# A minibinder against a Chloroflexota EAL domain-containing protein

The target was an EAL domain-containing protein from a Chloroflexota bacterium.

Target sequence: MDRQGPPQRRFGPAAGDQLLGAVAGRSSFSTSLAAELTEALAGGQLALEFQTERRIAGALGRSGTIRSVEALVRWRHPSRGLVRPADFLPIAEESDLVERIGMWVLGEATARASVWQTSDPSLLGLSLSINMSAAELRRPHLVEHVLALLGEKAMAAESLTVEFQEDAVAADSRTAIDALRALREAQVRTSLDDCIAGPDLEQRLRRLPLDAIKIHPSMVAALGTAPGDASMRAMVVLARGLGLTTVAEGVETREQLARLRSLGCEFAQGYLYGKPLGASGISALLRAERRRRSDKSVTPSPG

Starting binder sequence: NWDRLLELYREETGIEDQDEVEERFAQFIAMYADALQEEDYRRDGSRTPEADERHERRLDNMTEEEFYEFLERLRQ

Co-folded model of the target and the binder:
């Protein structure tokens, strides 16, 4: 699961409340944070972490291969430490920074993915996922910019997946849907994030230019109950009928993974596979995974 | 060196399933590499290719002392 729960805010003898209260009690803090974020973008305080997505292995008994990494923006604040998107992106939207941050993420993530792909032939198939907001999807010339960047980095379009939430393509968002369609026509993949069972889901999915859905963590958390298993099965069957790839989010336990495997879900991500890591951590993980899988002598010769 | 550290990891964690211990050890090594990158950033603020190469050599040459120090850090 990419999301940490709320910081350990204990509302004991006011220590946590006093810190937040001092900041919240002076409304200038929110204005100052927007100014700090503007300076952070120019001053190199933004960083990326990446979370792996793995194929749910079938009969082999080993963890599945890493098929993709999802780029996640972080703010390395000088005094607050690592600030997560939920805590600063709303501010960026209010100050029109979200598009600039999005372009920075796209550039940095593709640059890093290109390095991984070119440094190891076994990683030519590694995909990169990035998140795009409504504002980014509506940006004039988004598709041309994405394709130019991919060309500059010598990265195949099929290696990039754009993830978006359904509210980014709300009913009056024809521009966003047209952008997603144009991305797919250029071979960039698209994925609907945080997908959850609900009324009219099939109709809503058919309207969107999709290659994949990411199944909301709440559905994974419900596994192990008859209703939860039934809902997940229905989601997987629906996705397959529409030709969509499934990725389960928030996988934390081997029992959840085993149930997802039995229900036919194709890919998974979550803390079962570790928290998001910076680029060096991911590089080390990819090297370690190659070591585990490169021994051709373990390939059986059934007689 | 890898096989020795993996065996120490198995002993310290008690994980018996071979696939699980290998997966968890890979995560441990990845977390160590992540910590090294953060340390380098704080030291000089740099994300240069030279820092990456230095980092990779440190990872390849991880000592048993460094292993236990990092393991203890994670247990806190």
């Amino acid at each position: 699961m990419d999301r940490q729960g709320p910081p350990q805010r204990r509302f004991g003898p006011a220590a946590g409340d006093q810190l937040l209260g001092a900041v919240a009690g002076r409304s200038s803090f929110s204005t100052s944070l927007a100014a700090e974020l503007t300076e952070a973008l120019a001053g190199g305080q933004l960083a990326l972490e990446f979370q792996t997505e793995r194929r749910i292995a079938g009969a082999l008994g080993r963890s599945g291969t890493i098929r993709s990494v999802e780029a996640l923006v972080r703010w390395r604040h000088p005094s607050r430490g690592l600030v997560r998107p939920a805590d600063f992106l709303p501010i960026a939207e209010e100050s029109d920074l979200v598009e600039r941050i999005g372009m920075w993420v796209l550039g940095e993530a593709t640059a890093r993915a290109s390095v991984w792909q070119t440094s190891d032939p076994s990683l030519l198939g590694l995909s990169l996922s990035i998140n795009m907001s409504a504002a980014e999807l509506r940006r004039p010339h988004l598709v041309e910019h994405v394709l130019a960047l991919l060309g500059e980095k010598a990265m195949a379009a099929e290696s990039l997946t754009v993830e978006f939430q359904e509210d980014a393509v709300a009913a009056d968002s024809r521009t966003a849907i047209d952008a997603l369609r144009a991305l797919r026509e250029a071979q960039v993949r698209t994925s609907l994030d945080d997908c959850i069972a609900g009324p009219d889901l099939e109709q809503r999915l058919r309207r969107l230019p999709l290659d994949a859905i990411k199944i909301h963590p709440s559905m994974v958390a419900a596994l192990g109950t008859a209703p939860g298993d039934a809902s997940m099965r229905a989601m997987v069957v629906l996705a397959r009928g529409l030709g969509l790839t499934t990725v389960a989010e928030g996988v934390e336990t081997r029992e959840q993974l085993a149930r997802l495997r039995s229900l036919g879900c194709e890919f998974a991500q979550g803390y079962l596979y570790g928290k998001p890591l910076g680029a060096s951590g991911i590089s080390a993980l990819l090297r370690a995974e190659r070591r585990r899988r490169s021994d051709k002598s373990v390939t059986p010769s059934p007689g | 060196n890898w096989d020795r550290l993996l065996e120490l990891y198995r002993e310290e964690t008690g994980i018996e399933d071979q696939d699980e211990v290998e997966e968890r050890f890979a995560q441990f090594i990845a977390m160590y590499a992540d910590a090294l990158q953060e340390e380098d950033y704080r030291r000089d603020g740099s994300r240069t290719p030279e820092a990456d190469e230095r980092h990779e050599r440190r990872l390849d040459n991880m000592t048993e002392e460094e292993f236990y120090e990092f393991l203890e850090r994670l247990r806190q």

No experiment stands behind these structures or binding outcomes; all are computed predictions.

## Helix 2 and the start of helix 1

In round 1, with Q27F, predicted binding held steady. Gln27, on the binder's second helix, had hydrogen-bonded to the backbone of target Leu272 and rested against Tyr273. Phenylalanine gave up those contacts and lay against target Gly274, Leu277 and Leu285 instead. The new nonpolar packing probably just paid for what was lost. The starting design remained the template, the best design so far and the basis for the next change.

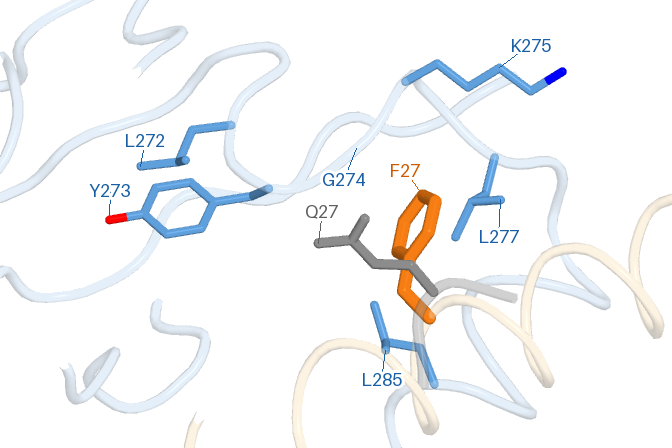
Q27F near target Leu272, Tyr273, Leu277 and Leu285, with the old side chain in gray, the new one in orange and target residues in blue. Here and below, any dashes link polar atoms that lie close in one sampled model; some don't hold up in repeat predictions, and the text doesn't count them.

According to the structural model, E38Q in round 2 left binding essentially unaffected. Binder Glu38, farther along helix 2, had formed a salt bridge with Arg76 in a target loop, whereas the neutral glutamine only grazed that arginine. The bridge apparently contributed little, as is common when water competes for both charges, and the template kept Glu38.

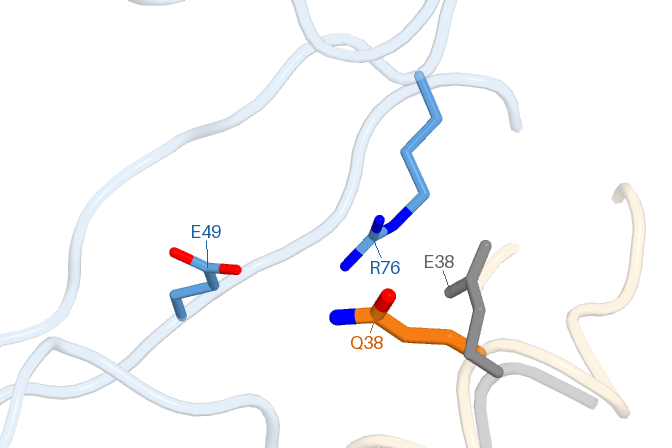
E38Q beside target Glu49 and Arg76.

Under A30M, in round 3, the predicted affinity moved sharply downward. Binder Ala30, midway along helix 2, had tucked its methyl group against Gly281 and Leu285 of a target helix. The methionine variant could not be placed reliably on the target, so its contacts were unknown. A glycine lets a neighboring helix come very close, and there was probably no room for a long side chain. The change was dropped.

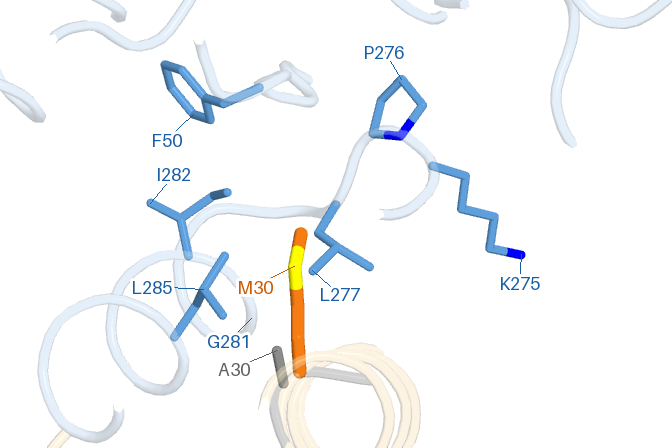
A30M laid onto the template's pose, near target Leu277, Gly281, Ile282 and Leu285.

With E22D, in round 4, the modelled binder appeared to hold the target about as tightly. Glu22, early in binder helix 2, had both leaned on target Arg292 and paired with its charge. The shorter aspartate kept the packing but lost the salt bridge. Elsewhere, binder Trp2 picked up contact with target Arg287, and binder Arg47 came near the similarly charged target Arg76. These shifts were presumably small or offsetting, and the template was unchanged.

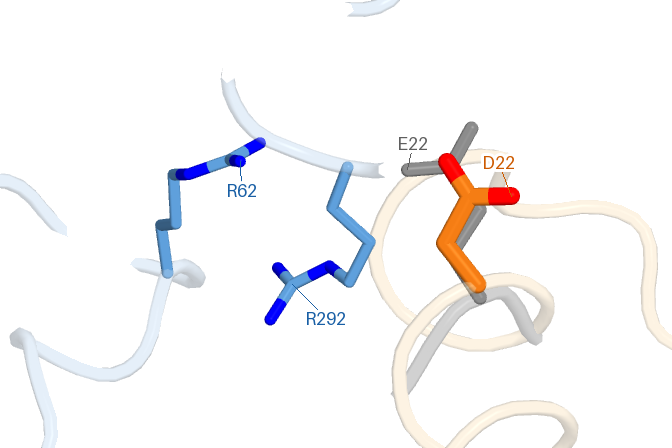
E22D beside target Arg62 and Arg292.

When round 5 introduced A30T, the prediction was much looser binding. The fit of binder Ala30 against target Gly281 and Leu285 again gave way to a complex too uncertain to interpret. Threonine is only modestly larger than alanine, but it branches next to the backbone, carries a hydroxyl and favors helices less. Crowding would account for both this result and the methionine one. Alanine stayed.

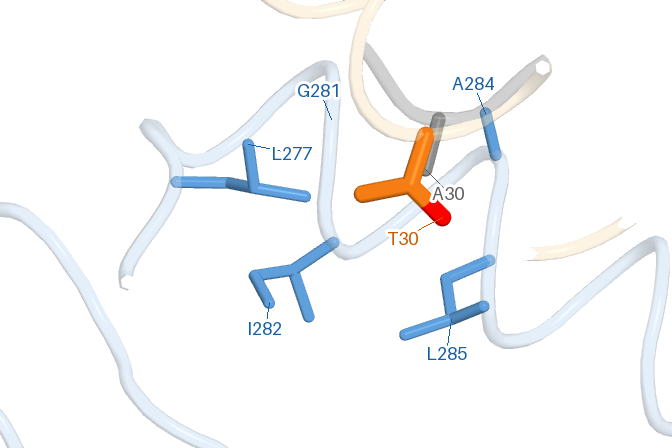
A30T superimposed on the template's pose, near target Gly281, Ala284 and Leu285.

In round 6, with D19E, computed binding stayed level. Asp19, near the start of binder helix 2, had packed against target Arg62 and formed a salt bridge with it. The longer glutamate still touched Arg62 but paired with target Lys296, while binder Arg47 again approached target Arg76. Trading one basic partner for another seemed an even exchange, and the change was not kept.

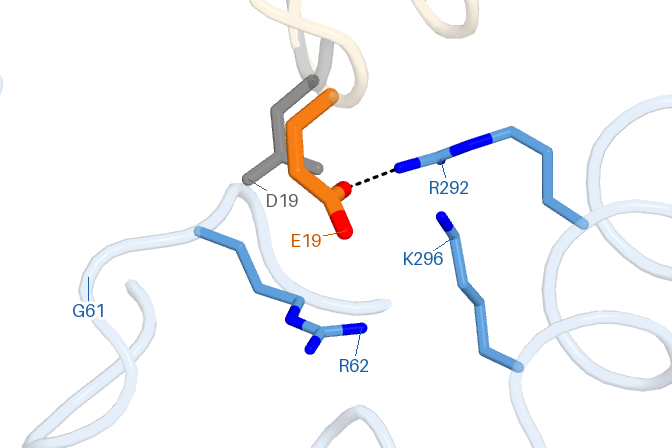
D19E among target Arg62, Arg292 and Lys296.

According to the model, W2F in round 7 made no real difference to binding. Trp2, on binder helix 1, had lain against target Ala288 and Arg291, and phenylalanine did the same, suggesting that the smaller aromatic ring covered this patch adequately. A hydrogen bond also appeared between binder Asp52 and target Ser280. The starting design was still the template.

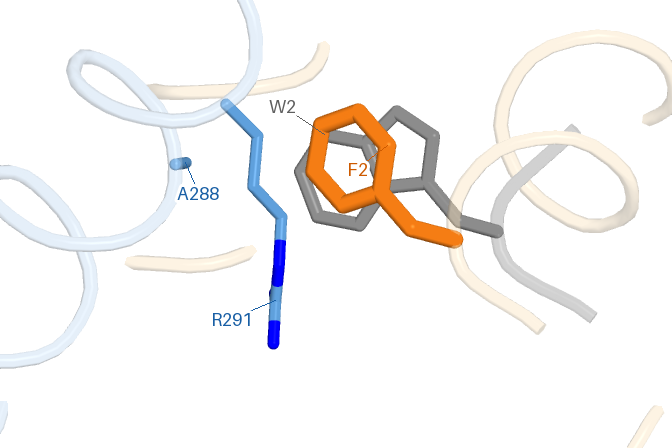
W2F beside target Ala288 and Arg291.

Under E38K, in round 8, the predicted affinity hardly moved. Reversing the charge removed the bridge from binder Glu38 to target Arg76, but the lysine found target Glu49 instead. With acidic, neutral and basic side chains all faring alike, this position seemed to have little say in binding, and it was left as glutamate.

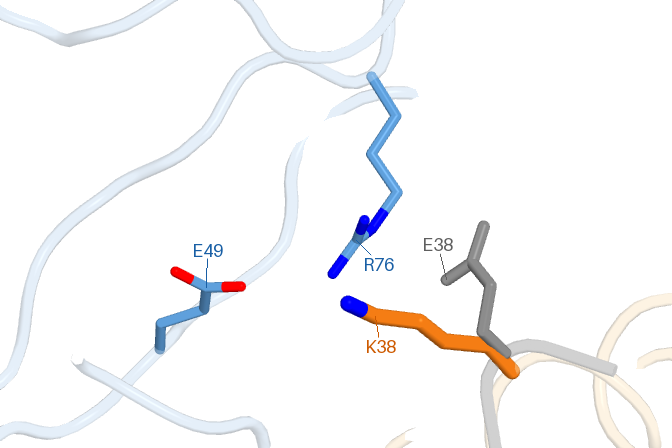
E38K with target Glu49 and Arg76.

With D34N, in round 9, the binder was predicted to grip the target more tightly. Asp34, on binder helix 2, had packed against target Leu277 and hydrogen-bonded to the backbone of Gly278, and asparagine preserved both contacts. The bond from binder Asp52 to target Ser280 appeared too, but it had also accompanied W2F without benefit, so the contacts did not really explain the gain. Possibly a neutral amide cost less than a carboxylate to strip of water against this loop. The D34N variant became the template.

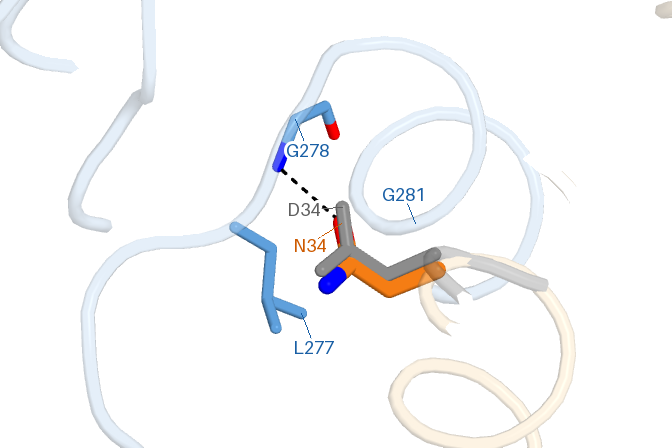
D34N beside target Leu277, Gly278 and Gly281.

## Helix 3 and the middle of helix 2

When round 10 added E56Q to that template, the prediction was steady binding. Glu56, on binder helix 3, had only brushed target Arg287, whereas glutamine lay against it and made a hydrogen bond. Binder His55 also met target Ser280, but binder Asp60 lost its salt bridge to Arg287. The gains and the loss may have cancelled, and the change was not carried forward.

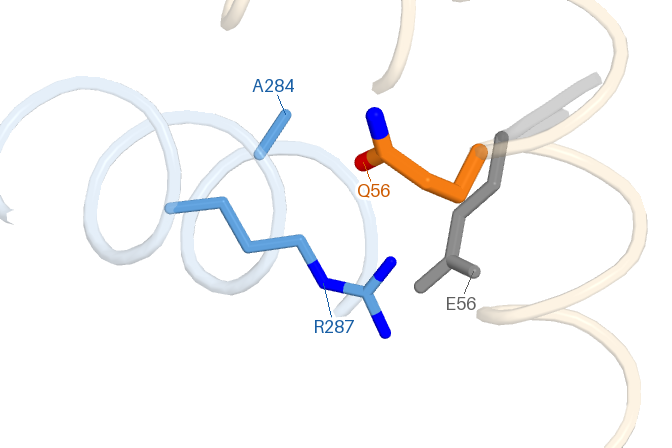
E56Q beside target Ala284 and Arg287.

In round 11, with A30R, predicted binding weakened severely. Where binder Ala30 had nestled against target Gly281 and Leu285, the arginine variant yielded no trustworthy arrangement. Nonpolar, polar and charged replacements had now all fared badly, which pointed to their shared feature, extra bulk, as the likely cause. The template retained Ala30.

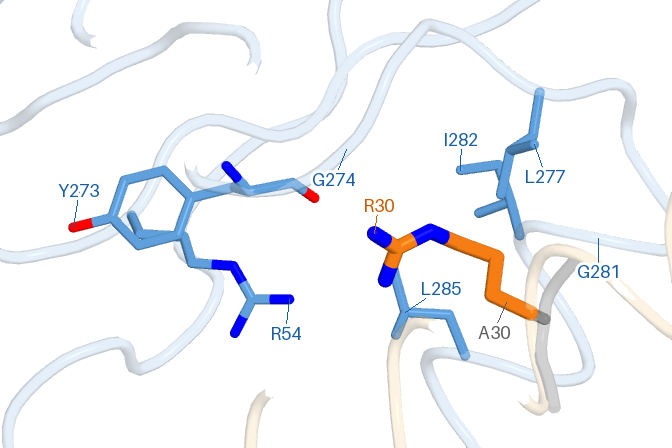
A30R laid onto the template's pose, near target Tyr273, Leu277, Gly281 and Leu285.

## The connecting loop and helix 3

According to the structural model, R47D in round 12 increased binding to the target. Arg47, in the binder loop between helices 2 and 3, had sat close to target Arg76, positive charge beside positive charge. Aspartate removed that pairing while making only glancing contact with target Arg112. Nearby, binder Pro49 settled against Arg112, and binder Asp52 hydrogen-bonded to target Ser283. Relief of repulsion probably let the loop sit more comfortably against this basic patch. The template now carried D34N/R47D.

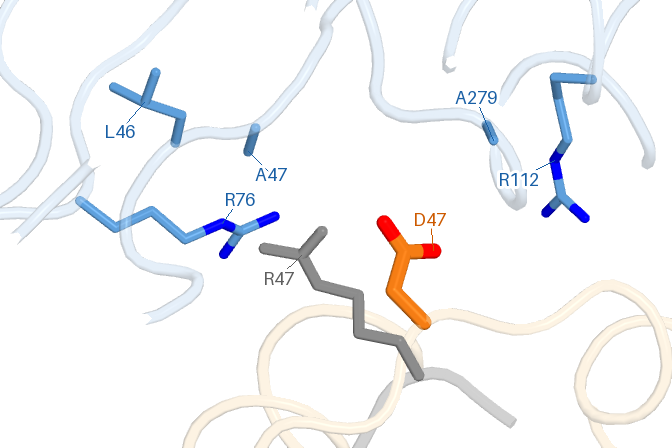
R47D near target Arg76, Arg112 and Ala279.

Under E56L, in round 13, the computed affinity moved upward. In this template, binder Glu56 had rested against target Arg287. Leucine spread across target Ser283, Ala284 and Arg287, and its backbone hydrogen-bonded to the arginine. Binder Asp47 gained a salt bridge and a backbone hydrogen bond with target Arg112, and binder Asp52 met target Ala279. Hydrogen bonds from binder Gln37 to the target's Ser280 side chain and from binder Asp52 to target Ser283 were lost.

Since glutamine had removed the same charge without benefit, albeit on an earlier template, the likelier explanation was leucine's nonpolar surface fitting against the target helix. E56L joined the template.

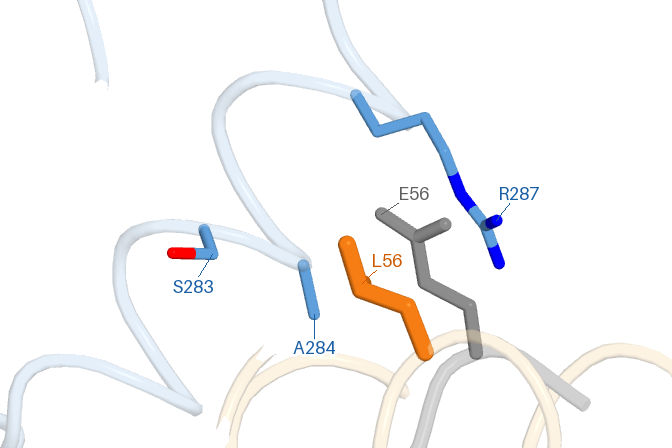
E56L beside target Ser283, Ala284 and Arg287.

With T48W, in round 14, the modelled binder appeared to hold the target less tightly. Thr48, in the binder loop, had scarcely reached target Arg112, while tryptophan lay against Arg112, Val115, Trp116, Ala279 and Ser280. On helix 2, however, binder Ala30 lost contact with target Gly281, and binder Gln37 lost its packing against target Gly278 and its hydrogen bond to the Ala279 backbone. The large ring may have wedged helix 2 away from its seat. The change was dropped.

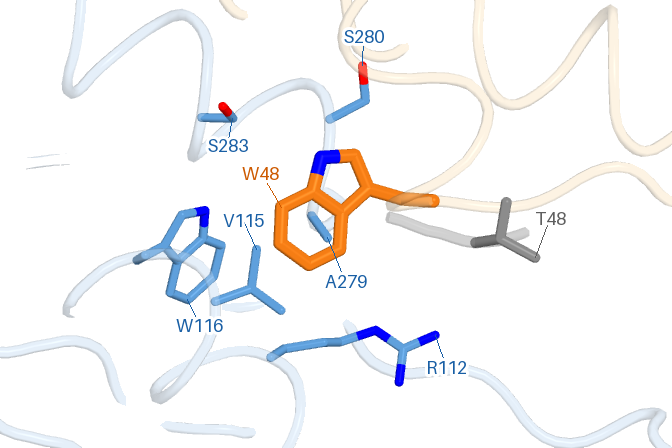
T48W among target Arg112, Val115, Trp116, Ala279 and Ser280.

## The whole interface

The best design carried D34N/R47D/E56L. It was predicted to bind far better than the starting design, and its interface was modelled with confidence.

Final binder sequence: NWDRLLELYREETGIEDQDEVEERFAQFIAMYANALQEEDYRRDGSDTPEADERHLRRLDNMTEEEFYEFLERLRQ

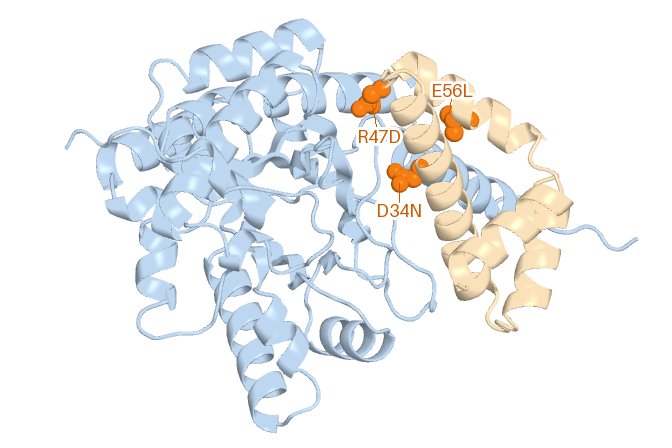
The final complex, with the target in pale blue, the binder in pale orange and the side chains changed by D34N/R47D/E56L as orange spheres.

The predictions favored a binder whose second helix sat close against the target's loop and helix from Leu272 to Leu285. That meant a small alanine at binder position 30 and a neutral asparagine rather than aspartate at 34, with Gln37 bonding to the target backbone. On helix 3, they favored a nonpolar leucine at 56, against target Ser283, Ala284 and Arg287. At binder position 47 they preferred aspartate, which in the final model bridged target Arg76 and Arg112.

Other binder acids, at 19, 20, 22, 23, 38, 52 and 60, paired with the basic residues around the site, although the changes tried at 19, 22 and 38 mattered little. Binder position 2 accepted either aromatic residue tested, and 27 either glutamine or phenylalanine. What the predictions argued against was anything larger than alanine at 30, a positive charge at 47, and bulk at 48 that added contacts at the expense of helix 2.